# Fitting a minibinder to a Clostridiaceae nucleotidyl transferase domain protein

A glutamate with greasy neighbours is the most distinctive residue of this site. It shares a helix with isoleucine and methionine side chains, and the rest of the site takes in a strand edge and loops rich in aspartate. The target is a polymerase nucleotidyl transferase domain-containing protein from Clostridiaceae, and the design is a 65-residue minibinder.

Target sequence: MKLLNDLKLNKIDNLISLAVFGSYGTKYWREGNSDIDILVLIIKRYDIMDEINLEEIILPILKKFFNYENIHLTFLNMSDYDNRLAKQYLDSKNKLIIDEFKEIDFRLYVNKYLRENEWLIRKTREDSKLLEDINGSRL

Starting binder: SELERAARDYLRRKKAEGLEKVTEEDVATIKEFHKQLFMQNGDVELRNELRDFLKQVLKALKAQQ

The predicted pose of the binder on its target:
Amino acid sequence: MKLLNDLKLNKIDNLISLAVFGSYGTKYWREGNSDIDILVLIIKRYDIMDEINLEEIILPILKKFFNYENIHLTFLNMSDYDNRLAKQYLDSKNKLIIDEFKEIDFRLYVNKYLRENEWLIRKTREDSKLLEDINGSRL
Amino acid sequence: SELERAARDYLRRKKAEGLEKVTEEDVATIKEFHKQLFMQNGDVELRNELRDFLKQVLKALKAQQ
């Protein structure tokens, strides 16, 4: 398993951090079949082409570092602290932090959101699981 | 939201039609959906789906040249 913190990456405008999420580094990851899923935390952009241009810069570097072709990048920005992927970012144990102050701010926003909304988040998750169970048994 | 539903319906329809039928108008449409979703704090996964599809559209248009 490769650790992103070992990657030597020059500072790139707009890029705050990279974080592995999903199955890589777990027993469910299957070489050749599975993607390496990486969250890309950025400051903020209104132009979708800024994300595409950033990917064109970093994806080849990541493919070489992991020695692996099937890498998928998912973009988050500082405003996405209330999204479920923000919790996956927070929980990731395999990160490369480039802009330390902004990364700290993002984690504080995510933690504040989760703390203030803990009951609603838990209840919504339980209700969604129950609905899936009910729908799955209707054959 | 209505914006999210419209973007999902657009993606479903364009993917079903096939990349050989995409045009520069689709590039503009995808950019606008992404911009509006971003400004309204729309679903992150949907914004990323739009980005991924735009990459495919741009590649297809370049291949048509």
């Amino acid at each position: 398993m490769k650790l992103l913190n070992d990657l030597k990456l020059n500072k790139i405008d707009n890029l705050i951090s990279l974080a592995v999420f999903g199955s890589y580094g777990t027993k469910y990851w299957r070489e050749g079949n599975s993607d390496i899923d990486i969250l890309v935390l950025i400051i903020k952009r209104y132009d979708i082409m800024d994300e595409i241009n950033l990917e064109e810069i970093i994806l080849p570097i990541l493919k070489k570092f992991f020695n692996y072709e099937n890498i998928h990048l998912t973009f988050l920005n500082m405003s996405d602290y209330d999204n479920r992927l923000a919790k996956q970012y927070l929980d990731s144990k395999n990160k490369l932090i480039i802009d330390e102050f902004k990364e700290i701010d993002f984690r504080l926003y995510v933690n504040k959101y989760l703390r203030e909304n803990e009951w609603l988040i838990r209840k919504t998750r339980e209700d969604s699981k129950l609905l899936e169970d009910i729908n799955g048994s209707r054959l | 939201s209505e914006l999210e539903r419209a973007a999902r319906d657009y993606l479903r329809r364009k993917k079903a039609e096939g990349l050989e039928k995409v045009t520069e108008e689709d590039v503009a449409t995808i950019k606008e959906f992404h911009k509006q979703l971003f400004m309204q704090n729309g679903d992150v996964e949907l914004r990323n789906e739009l980005r991924d599809f735009l990459k495919q559209v741009l590649k297809a248009l370049k291949a048509q040249q």

All structures and binding outcomes here are model predictions, so experiments might show something different.

At the start, binder helix 2 lies against target Y46, I48 and M49, while helix 3 spans the target helix, the strand from H72 to N77 and the loop around D80. Each round makes substitutions in the parent, the best design so far.

## The centre of the site, around target E51

Round 1 changes V to A at position 44, E to W at position 45 and R to N at position 51, all in binder helix 3. Following these substitutions, predicted binding to the target is reduced, and the parent stays.

Binder R51 lies along target I48, E51, I52 and F75, forms salt bridges with E51 and E55, and hydrogen-bonds to the L73 backbone. The short, neutral asparagine manages only contact with I48 and a hydrogen bond to E51. Binder A44 loses target L76 and D80, and W45 trades a salt bridge with target R84 for packing against R84 and L85. New hydrogen bonds elsewhere apparently cannot offset these losses, any of which may matter.

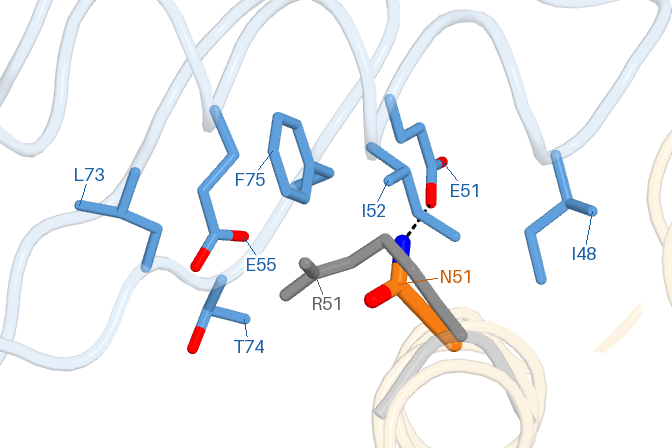
R to N at binder position 51, with the old side chain in gray, the new one in orange and target residues including E51, E55 and L73 in blue. In every panel, a dashed line is a polar contact in that particular model; the text goes by what most predictions agree on, which may be fewer bonds.

Round 2 changes H to M at position 34, R to E at position 51 and L to F at position 54. In this variant, the binder's modelled hold on the target is far weaker, and it is dropped. The parent's H34 and L54 both rest on target I48, but the variant cannot be placed reliably, so its contacts are unknown. Repulsion between the new glutamate and target E51 and E55 is a plausible cause, though it is not isolated.

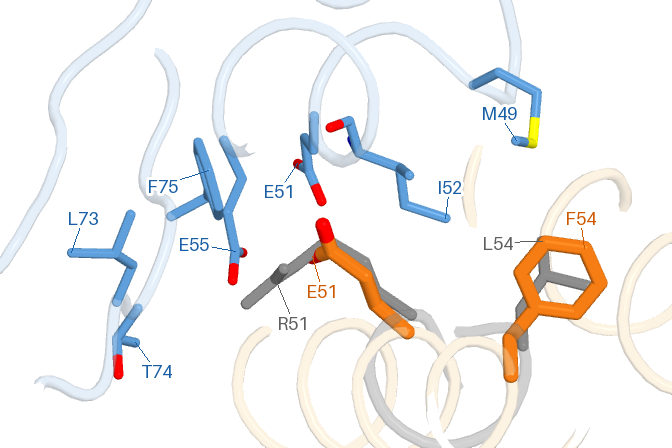
R to E at binder position 51 and L to F at position 54, with target M49, E51, I52 and E55.

Round 3 changes N to R at position 41, in the loop between binder helices 2 and 3, and R to K at position 51. The pair yields a binder predicted to be tighter, which becomes the parent. Where N41 only grazes target S79, R41 hydrogen-bonds to its backbone and forms a salt bridge with target D82. Binder K51 keeps most of arginine's contacts but loses the salt bridge to target E51, which now hydrogen-bonds to binder H34. A positive charge by the acidic loop is a likely benefit, although the substitutions arrive together.

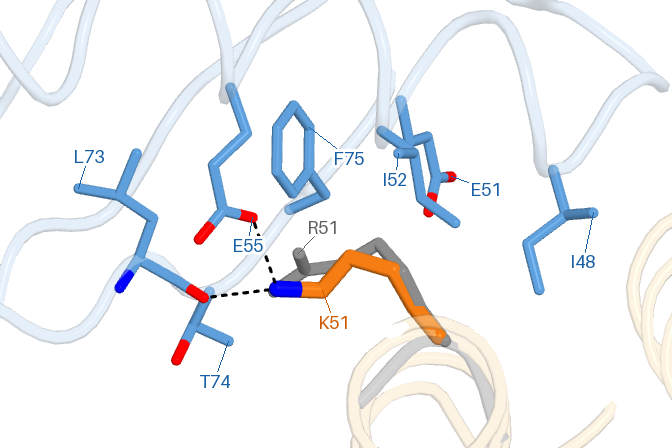
R to K at binder position 51, with target I48, E51, E55 and L73.

Round 4 changes F to A at position 38, K to R at position 51 and L to F at position 54. By the model's reckoning, this variant is a stronger binder than the parent, and it takes over. In helix 2, A38 gives up the ring's broad packing but stays against target Y46, and its backbone hydrogen-bonds to target R45. Binder R51 recovers the salt bridge with target E51. Binder F54 covers target M49 as well as I48 and I52, while L58 slips off M49 and binder N48 stops packing against target F75. The credit cannot be divided.

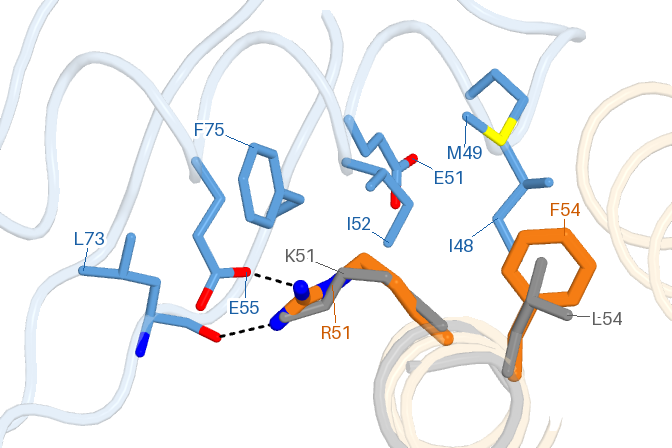
K to R at binder position 51 and L to F at position 54, with target I48, M49, E51 and I52.

Round 5 changes R to V at position 51, F to W at position 54 and K to H at position 55. After these substitutions, computed binding is sharply reduced, so none is kept. Binder V51 reaches only target I48, and H55 offers target E55 a hydrogen bond in place of lysine's salt bridge. W54 meets the same residues as F54. Lost charge pairing, the bulkier ring or both could be responsible.

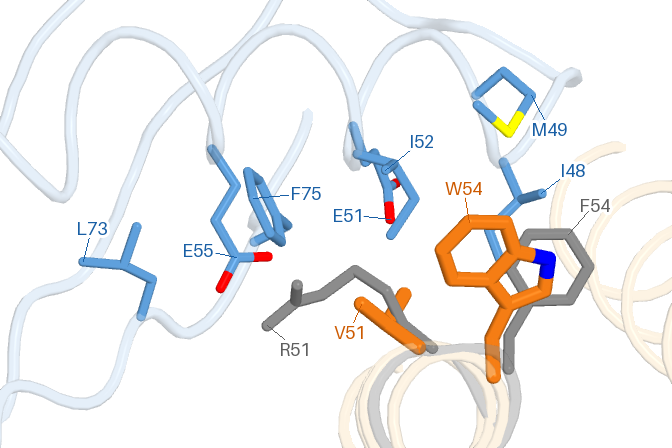
R to V at binder position 51 and F to W at position 54, with target I48, M49, E51 and E55.

## The target loops and the strand edge

Round 6 changes R to Y at position 41. In this variant, the binder's predicted hold is about unchanged, and the parent stays. Arginine's contact with target Y81 and salt bridge with D82 give way to packing against target R45 and S79, while binder E45 picks up target L85. Packing seems able to stand in for the charge pair.

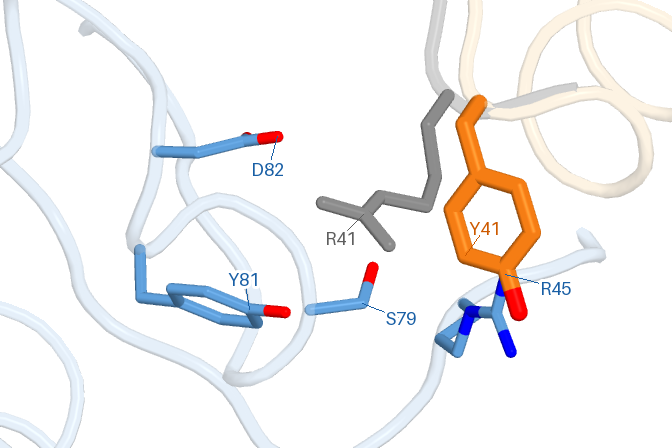
R to Y at binder position 41, with target R45, S79, Y81 and D82.

Round 7 changes K to R at position 35, in helix 2. This yields a binder modelled as roughly equivalent to the parent, and it is not kept. Arginine settles against target Y46, which lysine only brushes, but the added contact brings no evident benefit.

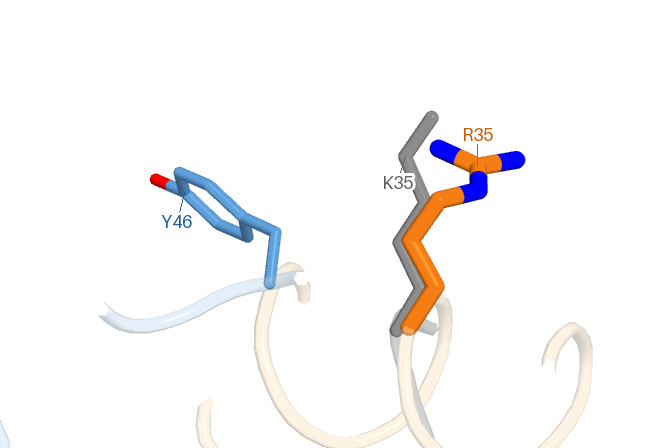
K to R at binder position 35, with target Y46.

Round 8 changes A to W at position 38, N to V at position 48 and D to L at position 52. The model rates this variant a far weaker binder than the parent, which stands. Binder W38 leaves target R45 and Y46 for E51, L76 and N77. Valine cannot make binder N48's hydrogen bond to the target F75 backbone, and leucine loses binder D52's bond to target H72 without finding a lasting partner. Leaving the strand's polar groups unpaired probably costs something, and the bulky tryptophan may too.

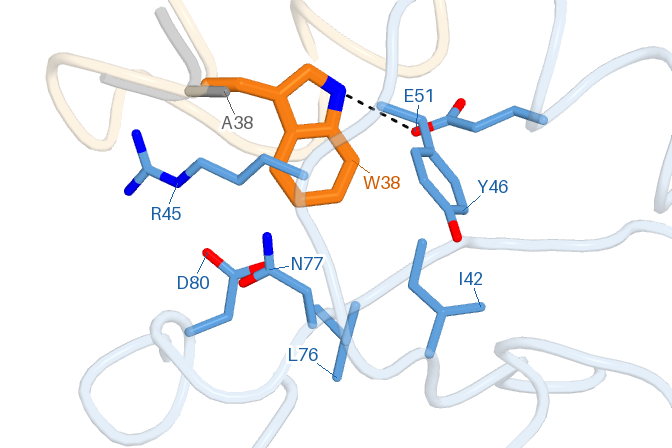
A to W at binder position 38, with target R45, Y46, E51, L76 and N77.

Round 9 changes A to V at position 38. Following this substitution, predicted binding is enhanced, and the variant becomes the parent. Valine packs against target K44 and Y46, although the backbone hydrogen bond to target R45 goes, as does the bond from binder H34 to target E51. The gain belongs to this lone substitution, and suggests that a little more nonpolar bulk fits this loop better.

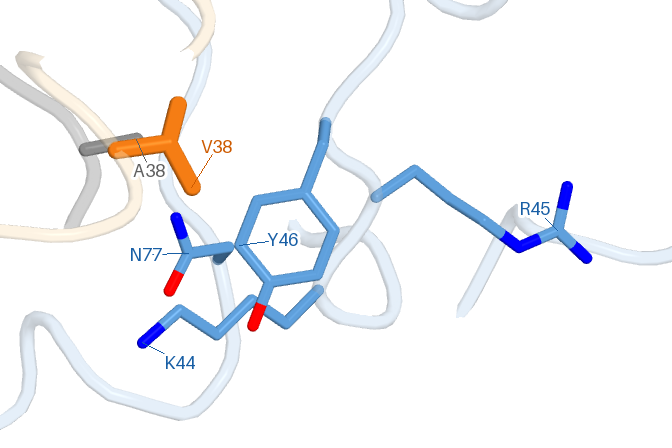
A to V at binder position 38, with target K44, R45, Y46 and N77.

## The hydrophobic helix face and its surroundings

Round 10 changes E to W at position 45 and R to I at position 51. The binder's computed hold on the target is essentially unchanged, and the parent stays. Binder W45 exchanges the salt bridge with target R84 for contact with L85. I51 loses arginine's polar bonds but still packs against target I48, E51 and F75, while binder H34 regains its bond to E51 and K31 reaches I48. The salt bridges are dispensable in this setting, perhaps because packing compensates.

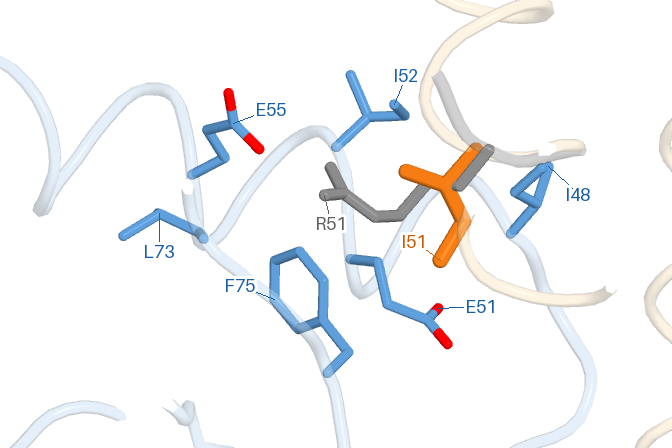
R to I at binder position 51, with target I48, E51, E55 and F75.

Round 11 changes F to M at position 54. Applied to the parent, this yields a binder of about equal predicted strength, and it is not carried forward. Methionine keeps target I48 and I52 but releases M49, which binder L58 takes up, so the hydrophobic patch stays covered.

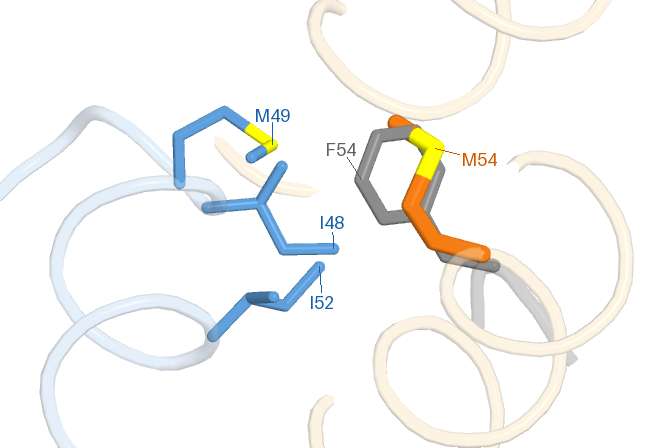
F to M at binder position 54, with target I48, M49 and I52.

Round 12 changes E to L at position 45, R to N at position 51 and F to W at position 54. By the model's reckoning, this is a much weaker binder than the parent, and it is dropped. Binder L45 touches target L85 but cannot pair with R84. N51 holds only a hydrogen bond to target E51, without the packing that isoleucine preserves. W54 still covers the patch, and binder K31 gains a salt bridge with target D47. Both the lost packing at 51 and the tryptophan are suspects.

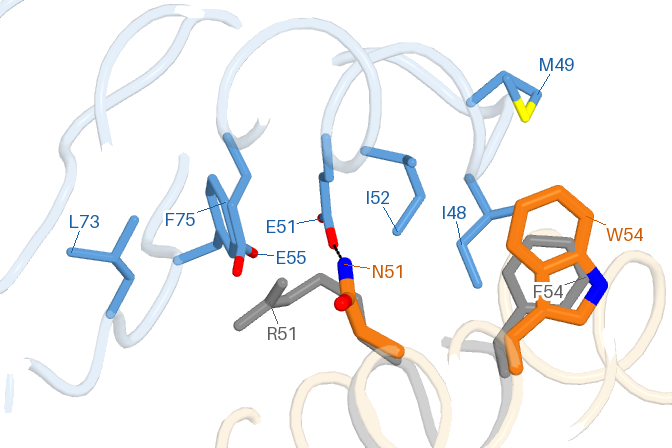
R to N at binder position 51 and F to W at position 54, with target I48, M49, E51 and F75.

Round 13 changes M to E at position 39 and F to L at position 54. With these substitutions, modelled binding is about unaltered, and the parent stays. Binder E39 leans on target Y46 as methionine does. L54 keeps target I48 and I52, while binder K31 now covers I48 and M49, which may make up for the missing ring.

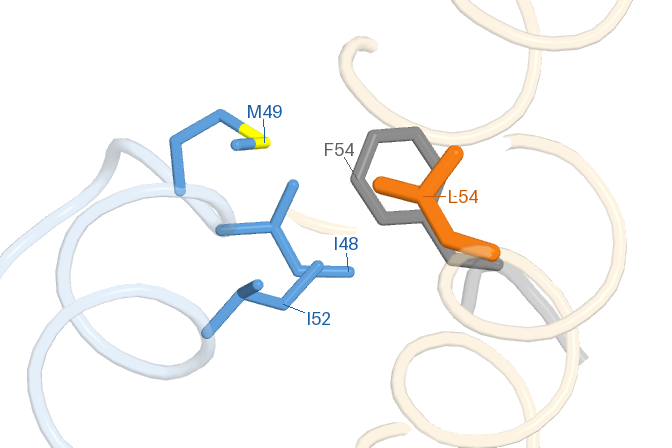
F to L at binder position 54, with target I48, M49 and I52.

Round 14 changes R to Y at position 41 and L to K at position 58. In this variant, the expected hold on the target is much the same, and neither is kept. Tyrosine again rests on target S79 in place of arginine's polar bonds. Binder K58 makes no lasting contact, but L58 only skims target M49, so there is probably little to lose.

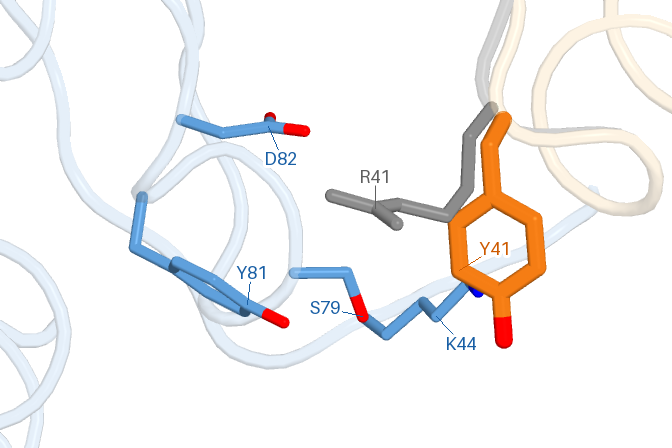
R to Y at binder position 41, with target K44, S79, Y81 and D82.

Round 15 changes M to V at position 39 and F to W at position 54. The pair yields a binder predicted to be far looser, and the parent stands. The contacts do not explain it: V39 still meets target Y46, and W54 still meets I48, M49 and I52. Every variant with W54 falls steeply, here even with binder R51 intact, which suggests that the indole is too large. It is never tested alone, however, and valine's poor helix propensity could contribute.

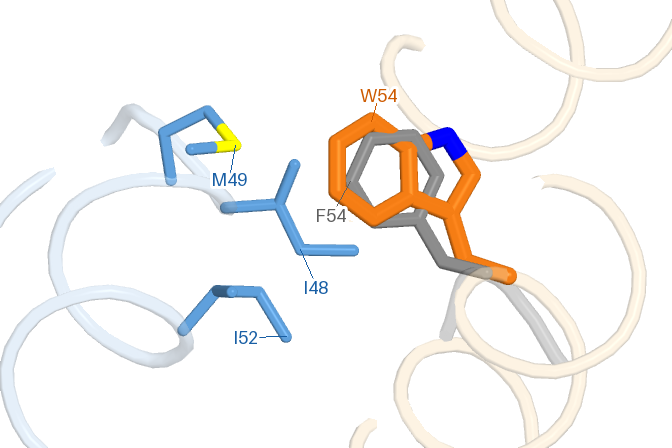
F to W at binder position 54, with target I48, M49 and I52.

Round 16 changes D to E at position 52. The model finds this variant about as good a binder as the parent, which stays. The longer side chain loses the hydrogen bond to target H72 and brings its negative charge near target E55. Neither change carries an evident cost, so that bond appears to be optional.

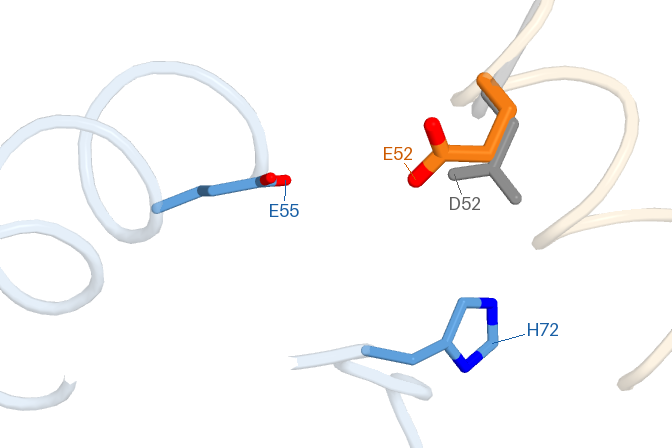
D to E at binder position 52, with target E55 and H72.

## The whole interface

The best design is the round 9 variant, predicted to bind far better than the start. It carries F to V at position 38, N to R at position 41 and L to F at position 54.

Final binder: SELERAARDYLRRKKAEGLEKVTEEDVATIKEFHKQLVMQRGDVELRNELRDFFKQVLKALKAQQ

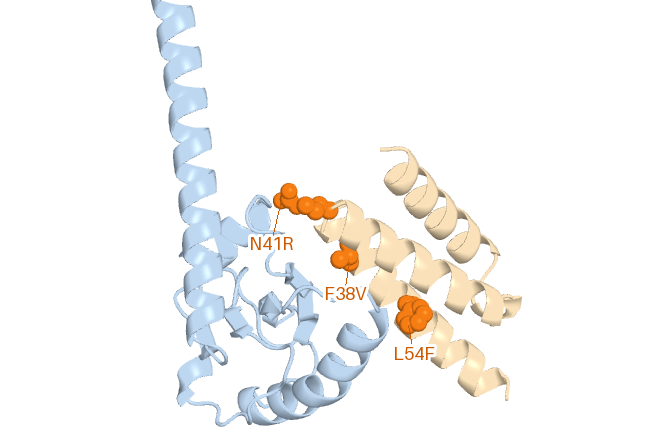
The final complex, with the target in pale blue, the binder in pale orange and the side chains that differ from the start as orange spheres.

At the centre, the predictions favor a side chain at binder position 51 that packs against target I48, E51 and F75. Arginine does so while pairing with the glutamates, and lysine and isoleucine are tolerated alongside other substitutions. Binder position 54 suits phenylalanine, methionine or leucine over the target's I48 and I52. By the target loops, valine is preferred to alanine at binder position 38, and arginine and tyrosine serve about equally at 41.

The favored design also keeps binder N48 bonded to the strand edge, V44 against target L76, and R47 and K55 paired with target D80 and E55, though none of these is tested alone. Binder positions 35, 52 and 58 allow some latitude. The predictions argue against tryptophan at 54, against asparagine, valine or glutamate at 51, and against combining tryptophan at 38 with nonpolar residues at 48 and 52, with the caution that each warning comes from substitutions made together.